Student: The target is a heavy-metal-associated domain-containing protein from Betaproteobacteria: MYQFNVEGMTCDHCAASITRSVQSVDPKAAVAVDIPSEQVRVETARSLADIEAAIVEAGYTVNSRHD

The starting antibody Fv, numbered sequentially along each chain, is: VH: EVQLVQSGAEVKKPGESLKISCKGSGYKFAYSRIGWVRQMPGKGLEWMGMIRVRFSEIYYSEKFKVQVTISADKSISTAYLQWSSLKASDTAMYYCARIILVGYNKTLYWGQGTLVTVSS VL: DIVMTQTPLSLSVTPGQPASISCRSSQSLLDDFGFQLLHWYLQKPGQSPQLLIYNASYRASGVPDRFSGSGSGTDFTLKISRVEAEDVGVYYCMQSLEYSLTFGQGTKVEIK

Backbone model:
Amino acid sequence: MYQFNVEGMTCDHCAASITRSVQSVDPKAAVAVDIPSEQVRVETARSLADIEAAIVEAGYTVNSRHD
Amino acid sequence: EVQLVQSGAEVKKPGESLKISCKGSGYKFAYSRIGWVRQMPGKGLEWMGMIRVRFSEIYYSEKFKVQVTISADKSISTAYLQWSSLKASDTAMYYCARIILVGYNKTLYWGQGTLVTVSS
Amino acid sequence: DIVMTQTPLSLSVTPGQPASISCRSSQSLLDDFGFQLLHWYLQKPGQSPQLLIYNASYRASGVPDRFSGSGSGTDFTLKISRVEAEDVGVYYCMQSLEYSLTFGQGTKVEIK
Repeated sequence: MYQFNVEGMTCDHCAASITRSVQSVDPKAAVAVDIPSEQVRVETARSLADIEAAIVEAGYTVNSRHD
Repeated sequence: EVQLVQSGAEVKKPGESLKISCKGSGYKFAYSRIGWVRQMPGKGLEWMGMIRVRFSEIYYSEKFKVQVTISADKSISTAYLQWSSLKASDTAMYYCARIILVGYNKTLYWGQGTLVTVSS
Repeated sequence: DIVMTQTPLSLSVTPGQPASISCRSSQSLLDDFGFQLLHWYLQKPGQSPQLLIYNASYRASGVPDRFSGSGSGTDFTLKISRVEAEDVGVYYCMQSLEYSLTFGQGTKVEIK
């Protein structure tokens, strides 16, 4: 389980955008997005850096991360 | 955000090689999808392909996959578009862009373009 | 590749009148999350393209409300309720459903 603080999630599409991008790296990933708290949680077998890259590819800024 | 600055205009002859560049700023470049778009004089926009920089995954449009090479150098935050042997029909404006493929786009950054002129 | 077909390819409009541009795709652009992955760009003379509408119907930040998008599946429309001089340029639809992105041919809009 990885957790990211993600800046710029200002709309309902943000959850879909992040989920699709993360699943382009790991199709089996479970993604939970909490827009008010600016948190994204990801259950995956892939590395933290690979998932961070997916979030940034979707156009968002990652301020912090932990596993 | 990633800011994209492209290399300057080029005037080349048929048969010459060329490598044009797209330099990004900030740490996010390594986490970017960088695409290339051709616009021939007076014509529309044509997708050439892209690179997922972190993963070194390159996706070419069928039209361009044998005509150009897309690459990146993460150490200097630069993506490249490259021809081994230019033709007069390669005369065009070439844009790089950070591409957001899904959902709400907060910012889409296009480079300023690189004009390539290939003439005898 | 997904083929994107725009009609008309050229449009000459009296200032203050409406304009409508059609974009048709060779396959559905609906994604697994229910979004239509169809976007509209405007390239003003001498400029890089700029986003107007994303996901078929959502206006990008700073885009005037005289621009609207609609459609689903394979058929999409961009409307300008009242064309202004600053709206001249070439309008492109683009699909982002697949990694091989594709653009329509473009619709040149000019003031007559």

Tutor: Every structure here, and every gain, loss or neutral effect, is a computational estimate rather than a measurement.

Student: What does heavy F55D+I100G do?

Tutor: Predicted affinity decreases sharply. In the starting design, heavy F55 rests against target V25, D50 and A53, and heavy I100 against target A58 and G59. Removing both hydrophobic side chains probably costs that packing, but the candidate cannot be placed reliably, and their effects cannot be separated.

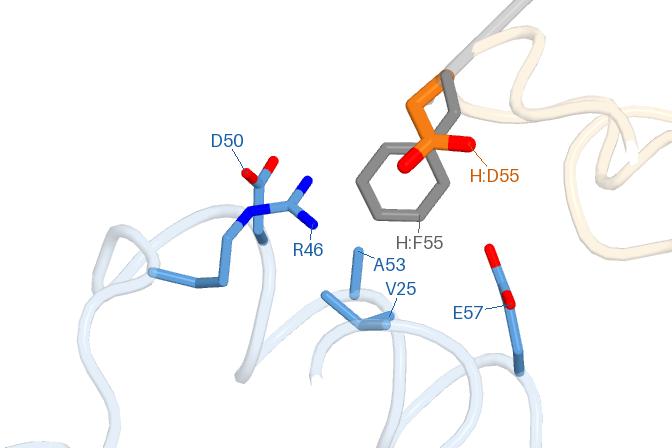
Heavy F55D near target V25, D50 and A53, with the old side chain gray, the new one orange and target residues blue. Only one of the repeated predictions is pictured each time, with dashes for its possible hydrogen bonds; the text goes by what most predictions agree on, which may be fewer bonds.

Student: And heavy Y27E+K28R?

Tutor: Predicted affinity is about the same, so the start remains the incumbent. Heavy Y27 only grazes target V62, and glutamate makes no lasting contact. Heavy R28 keeps lysine's hydrogen bond to target T61 and trades contact with V56 for a bond to the Y60 backbone. The pose shifts, and the gains and losses may cancel.

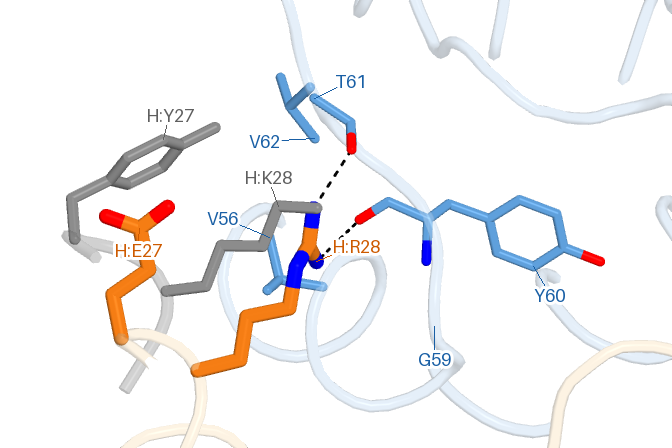
Heavy Y27E+K28R near target V56, Y60, T61 and V62.

Student: What about heavy R52S+R98I?

Tutor: That is a large predicted loss. Heavy R52 forms a salt bridge with target E57 and a hydrogen bond to S24, while heavy R98 bonds to the target V56 backbone. The shorter, uncharged replacements seem unlikely to reproduce these, though the new pose is uncertain.

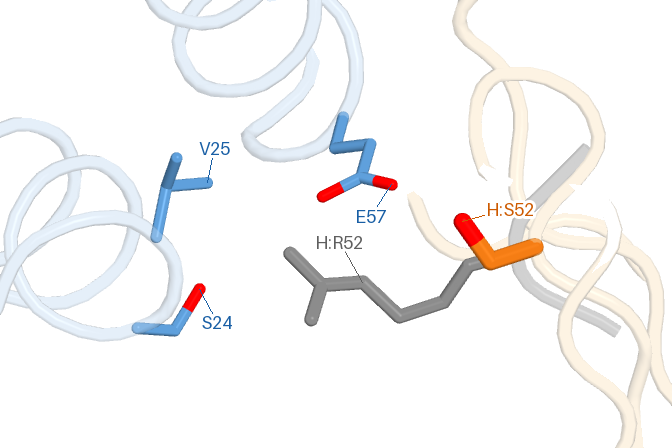
Heavy R52S, laid onto the earlier pose, near target S24, V25 and E57.

Student: How does heavy F55K fare?

Tutor: The modelled interaction gets much weaker. No dependable pose emerges, but this single substitution isolates heavy F55. A flexible, charged lysine presumably cannot cover target V25 and A53 as the ring does, even with acidic D50 nearby.

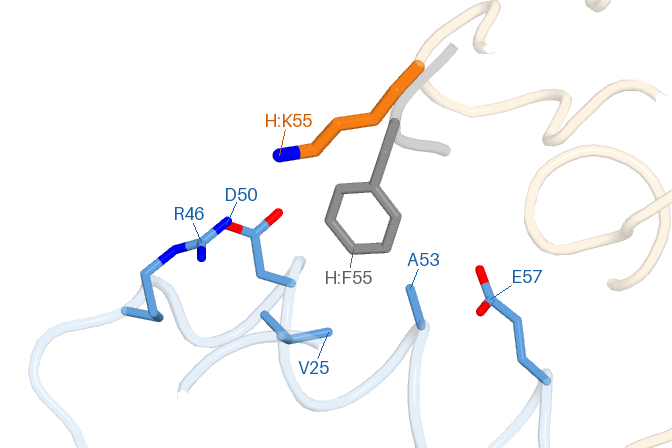
Heavy F55K near target V25, D50 and A53.

Student: And heavy F55D + light F35D?

Tutor: Predicted affinity is lower. Besides heavy F55, this removes the light F35 ring that lies against target H13 and A16. Burying aspartates in their place would likely be costly, but the placement is too uncertain to describe new contacts.

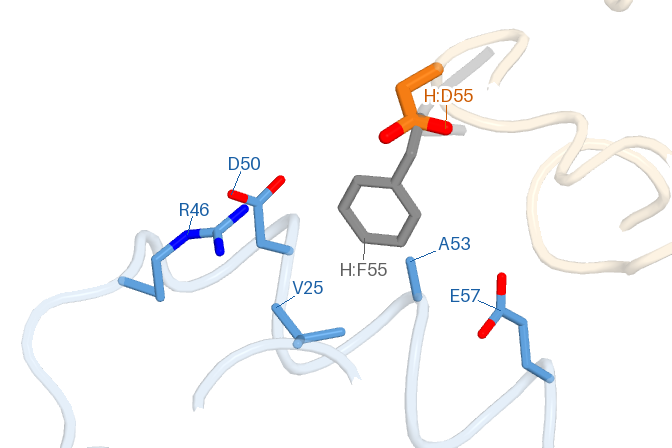
Heavy F55D, laid onto the earlier pose, near target V25, D50 and A53.

Student: What happens with heavy Y104P?

Tutor: Predicted affinity increases, and this candidate becomes the incumbent. Heavy Y104 touches target C11 and H13 and bonds through its backbone to S17, whereas proline holds no stable contact. Heavy V102 takes over contact with target A58 from heavy I100. The contacts do not explain the gain; proline may restrict the loop to a useful shape.

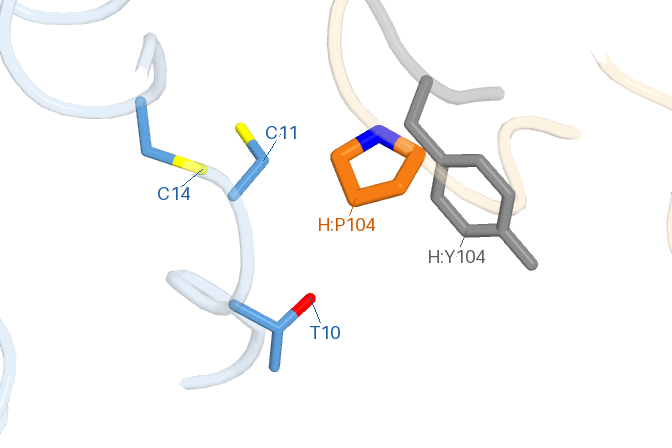
Heavy Y104P, with the old binder laid onto the new pose, near target T10, C11 and C14.

Student: On that background, what about heavy Y31K + light F33V?

Tutor: The pair is disfavored by the calculation. Heavy K31 keeps tyrosine's contacts with target E52, A53 and V56 and adds a salt bridge to E52. Light V33 retains target A16 and gains a backbone hydrogen bond to H13, but loses R20. The new polar bonds apparently do not repay the loss of aromatic surface, though either substitution could be responsible.

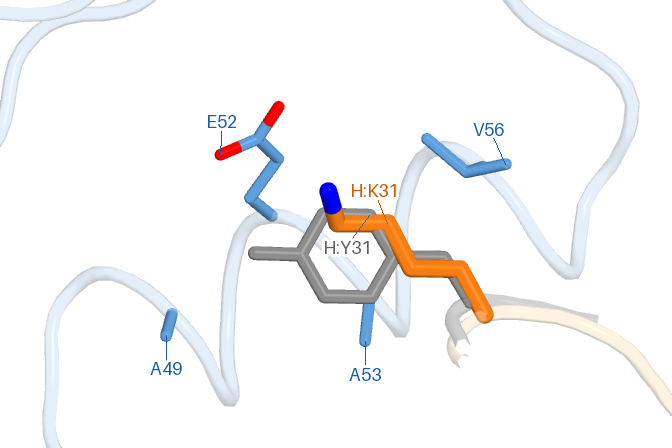
Heavy Y31K near target E52, A53 and V56.

Student: And heavy R54S?

Tutor: Predicted affinity decreases. Heavy R54 lies along target A49 and A53 and forms a salt bridge with D50, while serine only brushes A53. It is probably too short to engage this helix.

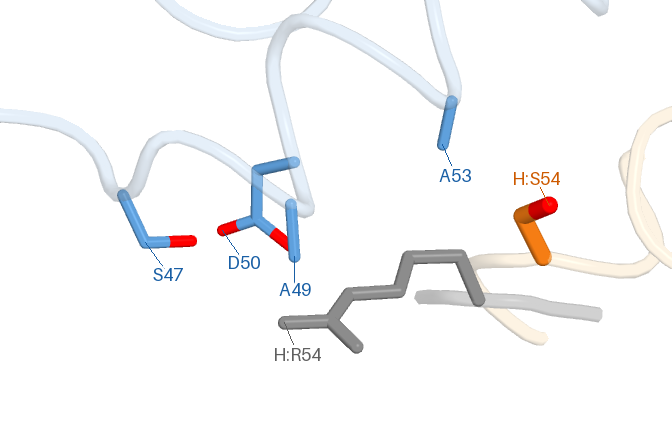
Heavy R54S near target A49, D50 and A53.

Student: What does heavy V102G + light Y99F give?

Tutor: A predicted gain, and both substitutions are carried forward. Heavy V102's packing against target S17 and A58 gives way to a hydrogen bond between the glycine and A58 backbones. Light F99 meets target S24, where tyrosine has no persistent contact. Heavy G103 also bonds to target Y60, heavy R33 bonds to target S21, and light L37 reaches target R20. Glycine may let the loop settle closer, but the credit belongs to the pair.

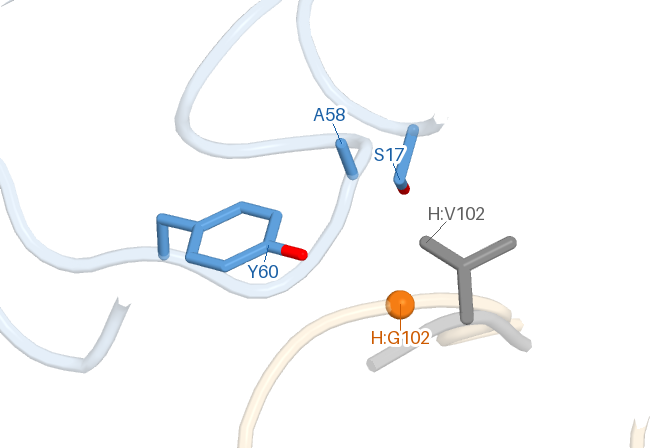
Heavy V102G near target S17, A58 and Y60.

Student: And light L97Y?

Tutor: Predicted affinity is essentially unchanged, so the incumbent stays. Both residues bond to target R20 through their backbone, which may be why the side chain matters little.

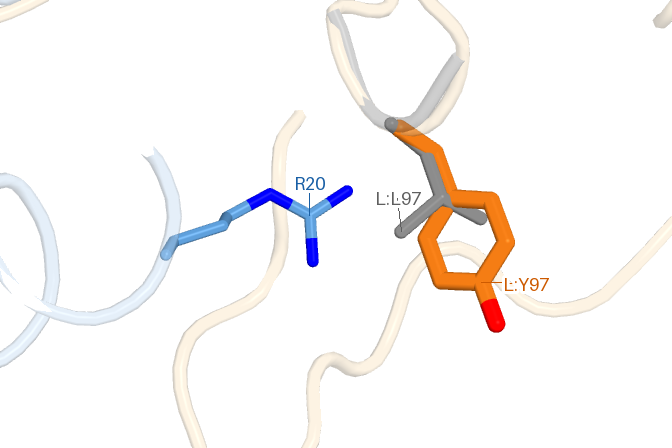
Light L97Y near target R20.

Student: How about heavy R54M + light F33L?

Tutor: The modelled interaction gets weaker. Heavy M54 still covers target A49 and A53 but cannot form the D50 salt bridge. Light L33 keeps target A16 and R20 but loses T19, and the backbone bonds of heavy G102 and G103 rearrange. Any of these could contribute.

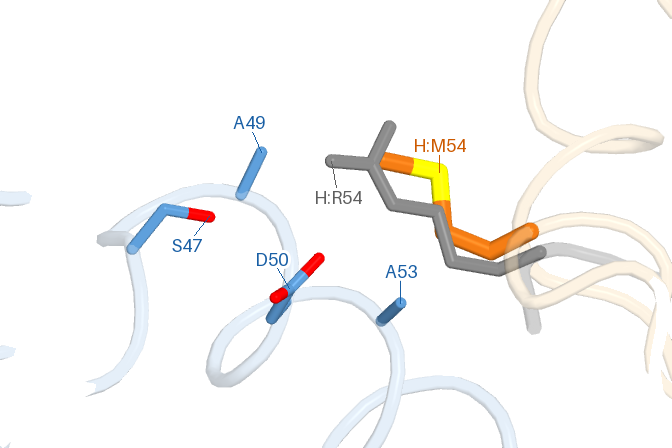
Heavy R54M near target A49, D50 and A53.

Student: What does heavy G103W do?

Tutor: It brings a predicted loss. Tryptophan keeps the backbone bond to target Y60, adds one to S17 and touches C11 and H13. Elsewhere, heavy R33, heavy P104 and light L37 lose their contacts with target S21, G8 and R20, respectively. Making room for the large ring may disturb the wider fit.

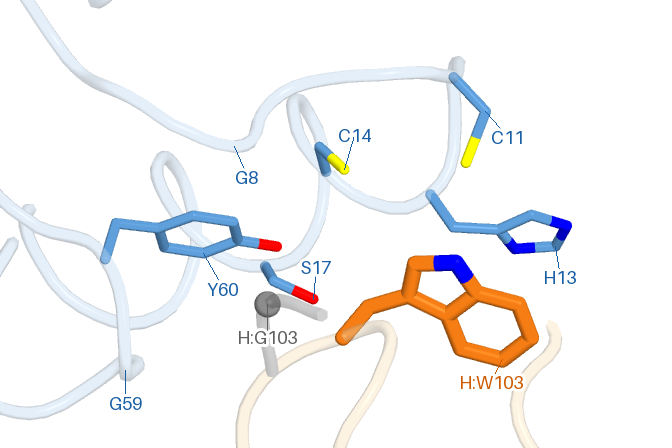
Heavy G103W near target C11, H13, S17 and Y60.

Student: And heavy A30E?

Tutor: The calculation is indifferent to it, and the incumbent stands. Neither alanine nor glutamate holds a target contact here, so the new charge seems to find no partner.

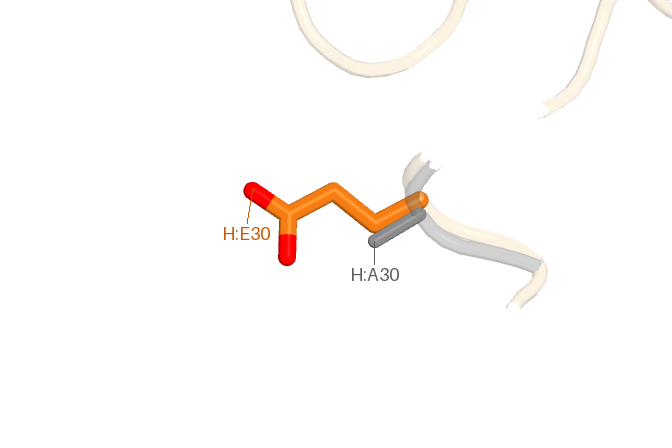
Heavy A30E, with no target residue close enough to draw.

Student: What about heavy R33K+R54Y?

Tutor: The modelled interaction gets stronger, making this the incumbent. Heavy K33 stays against target E57, though without arginine's salt bridge or its bond to S21. Heavy Y54 replaces the salt bridge to target D50 with a hydrogen bond and lies against D50 and A53, while heavy F55 gains target A54. Adjacent rings may fit this helix better, but this candidate isolates neither substitution.

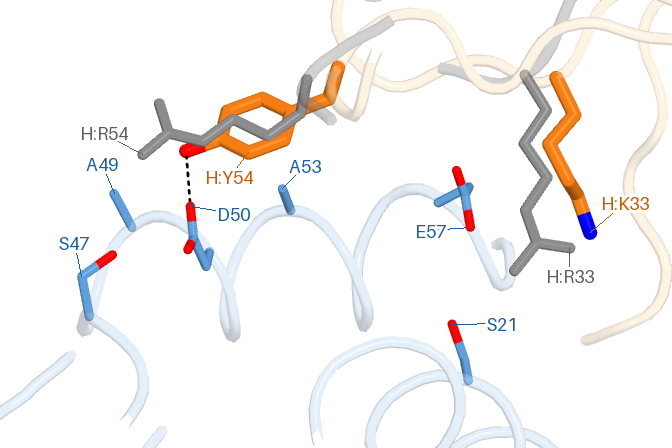
Heavy R33K+R54Y near target S21, D50, A53 and E57.

Student: And heavy V53P+Y54R?

Tutor: Predicted affinity is lower. Heavy position 53 has no lasting target contact either way. Heavy R54 recovers the salt bridge to target D50, but heavy F55 loses target A54 and heavy R52 loses its packing against target E57. This fits a preference for tyrosine, although proline could also distort the loop.

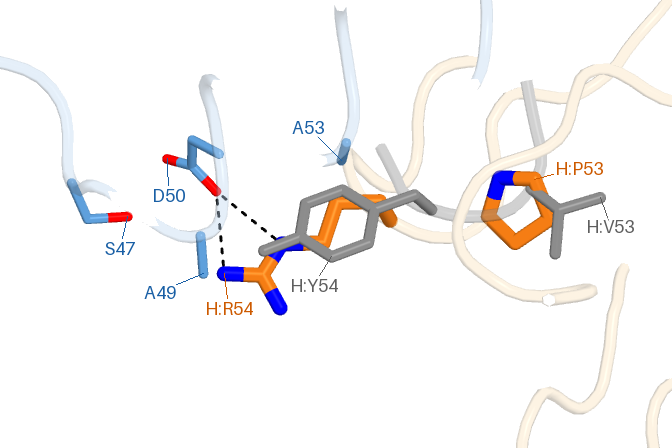
Heavy V53P+Y54R near target A49, D50 and A53.

Student: How does heavy Y54H + light F35G fare?

Tutor: The calculation disfavors it. Heavy H54 keeps a hydrogen bond to target D50, but its packing moves from D50 to A49. Light G35 gives up the ring's contacts with target H13 and A16, and light N55 loses its bond to that histidine. Poorer packing at either site could account for the result.

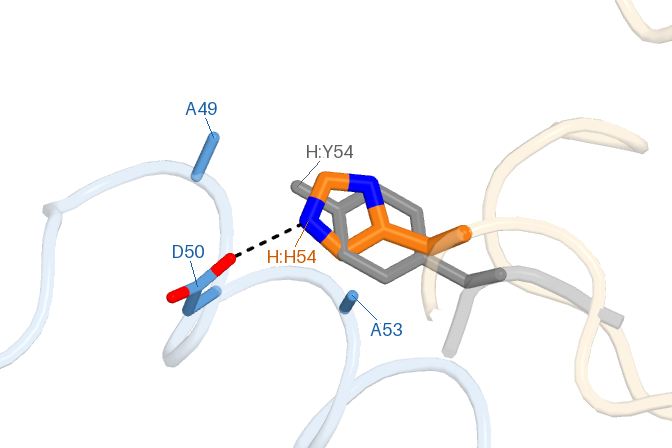
Heavy Y54H near target A49, D50 and A53.

Student: Which candidate ranks highest overall?

Tutor: The one carrying heavy R33K+R54Y+V102G+Y104P + light Y99F. Its predicted affinity is far higher than the start's, and its interface is modelled with confidence: VH: EVQLVQSGAEVKKPGESLKISCKGSGYKFAYSKIGWVRQMPGKGLEWMGMIRVYFSEIYYSEKFKVQVTISADKSISTAYLQWSSLKASDTAMYYCARIILGGPNKTLYWGQGTLVTVSS VL: DIVMTQTPLSLSVTPGQPASISCRSSQSLLDDFGFQLLHWYLQKPGQSPQLLIYNASYRASGVPDRFSGSGSGTDFTLKISRVEAEDVGVYYCMQSLEFSLTFGQGTKVEIK

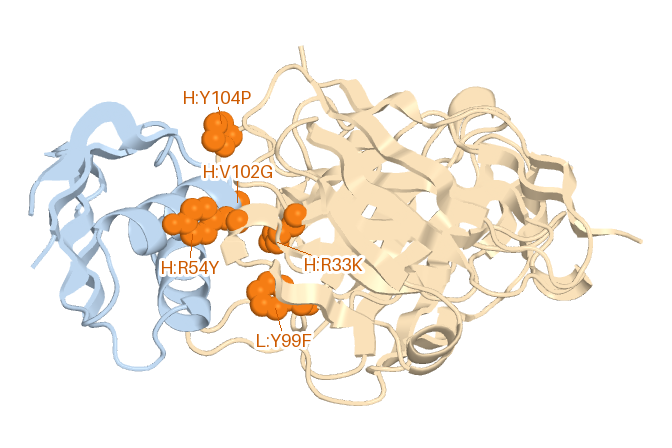
The final complex, with the target pale blue, the binder pale orange and side chains that differ from the start as orange spheres.

Student: So what does this target want from a binder?

Tutor: The predictions favor aromatic cover for the target helix running through D50, A53 and E57. Heavy F55 has the clearest support, joined by heavy Y31 and a heavy 54 side chain that both packs and bonds to target D50, tyrosine in the best candidate. Heavy R52 supplies a positive partner for target E57, with heavy K33 alongside.

Near target A58 and Y60, they favor a compact loop of heavy G102, G103 and P104, with the glycines bonding through their backbones. Light F33 and F35 lay rings across target H13, A16 and T19, and light F99 meets target S24, though the evidence for these comes from paired substitutions.

The calculations argue against charge at heavy 55, serine at heavy 54, tryptophan at heavy 103 and, less directly, shrinking light F33 or F35. An added salt bridge or hydrogen bond does not ensure a predicted gain when packing is lost elsewhere.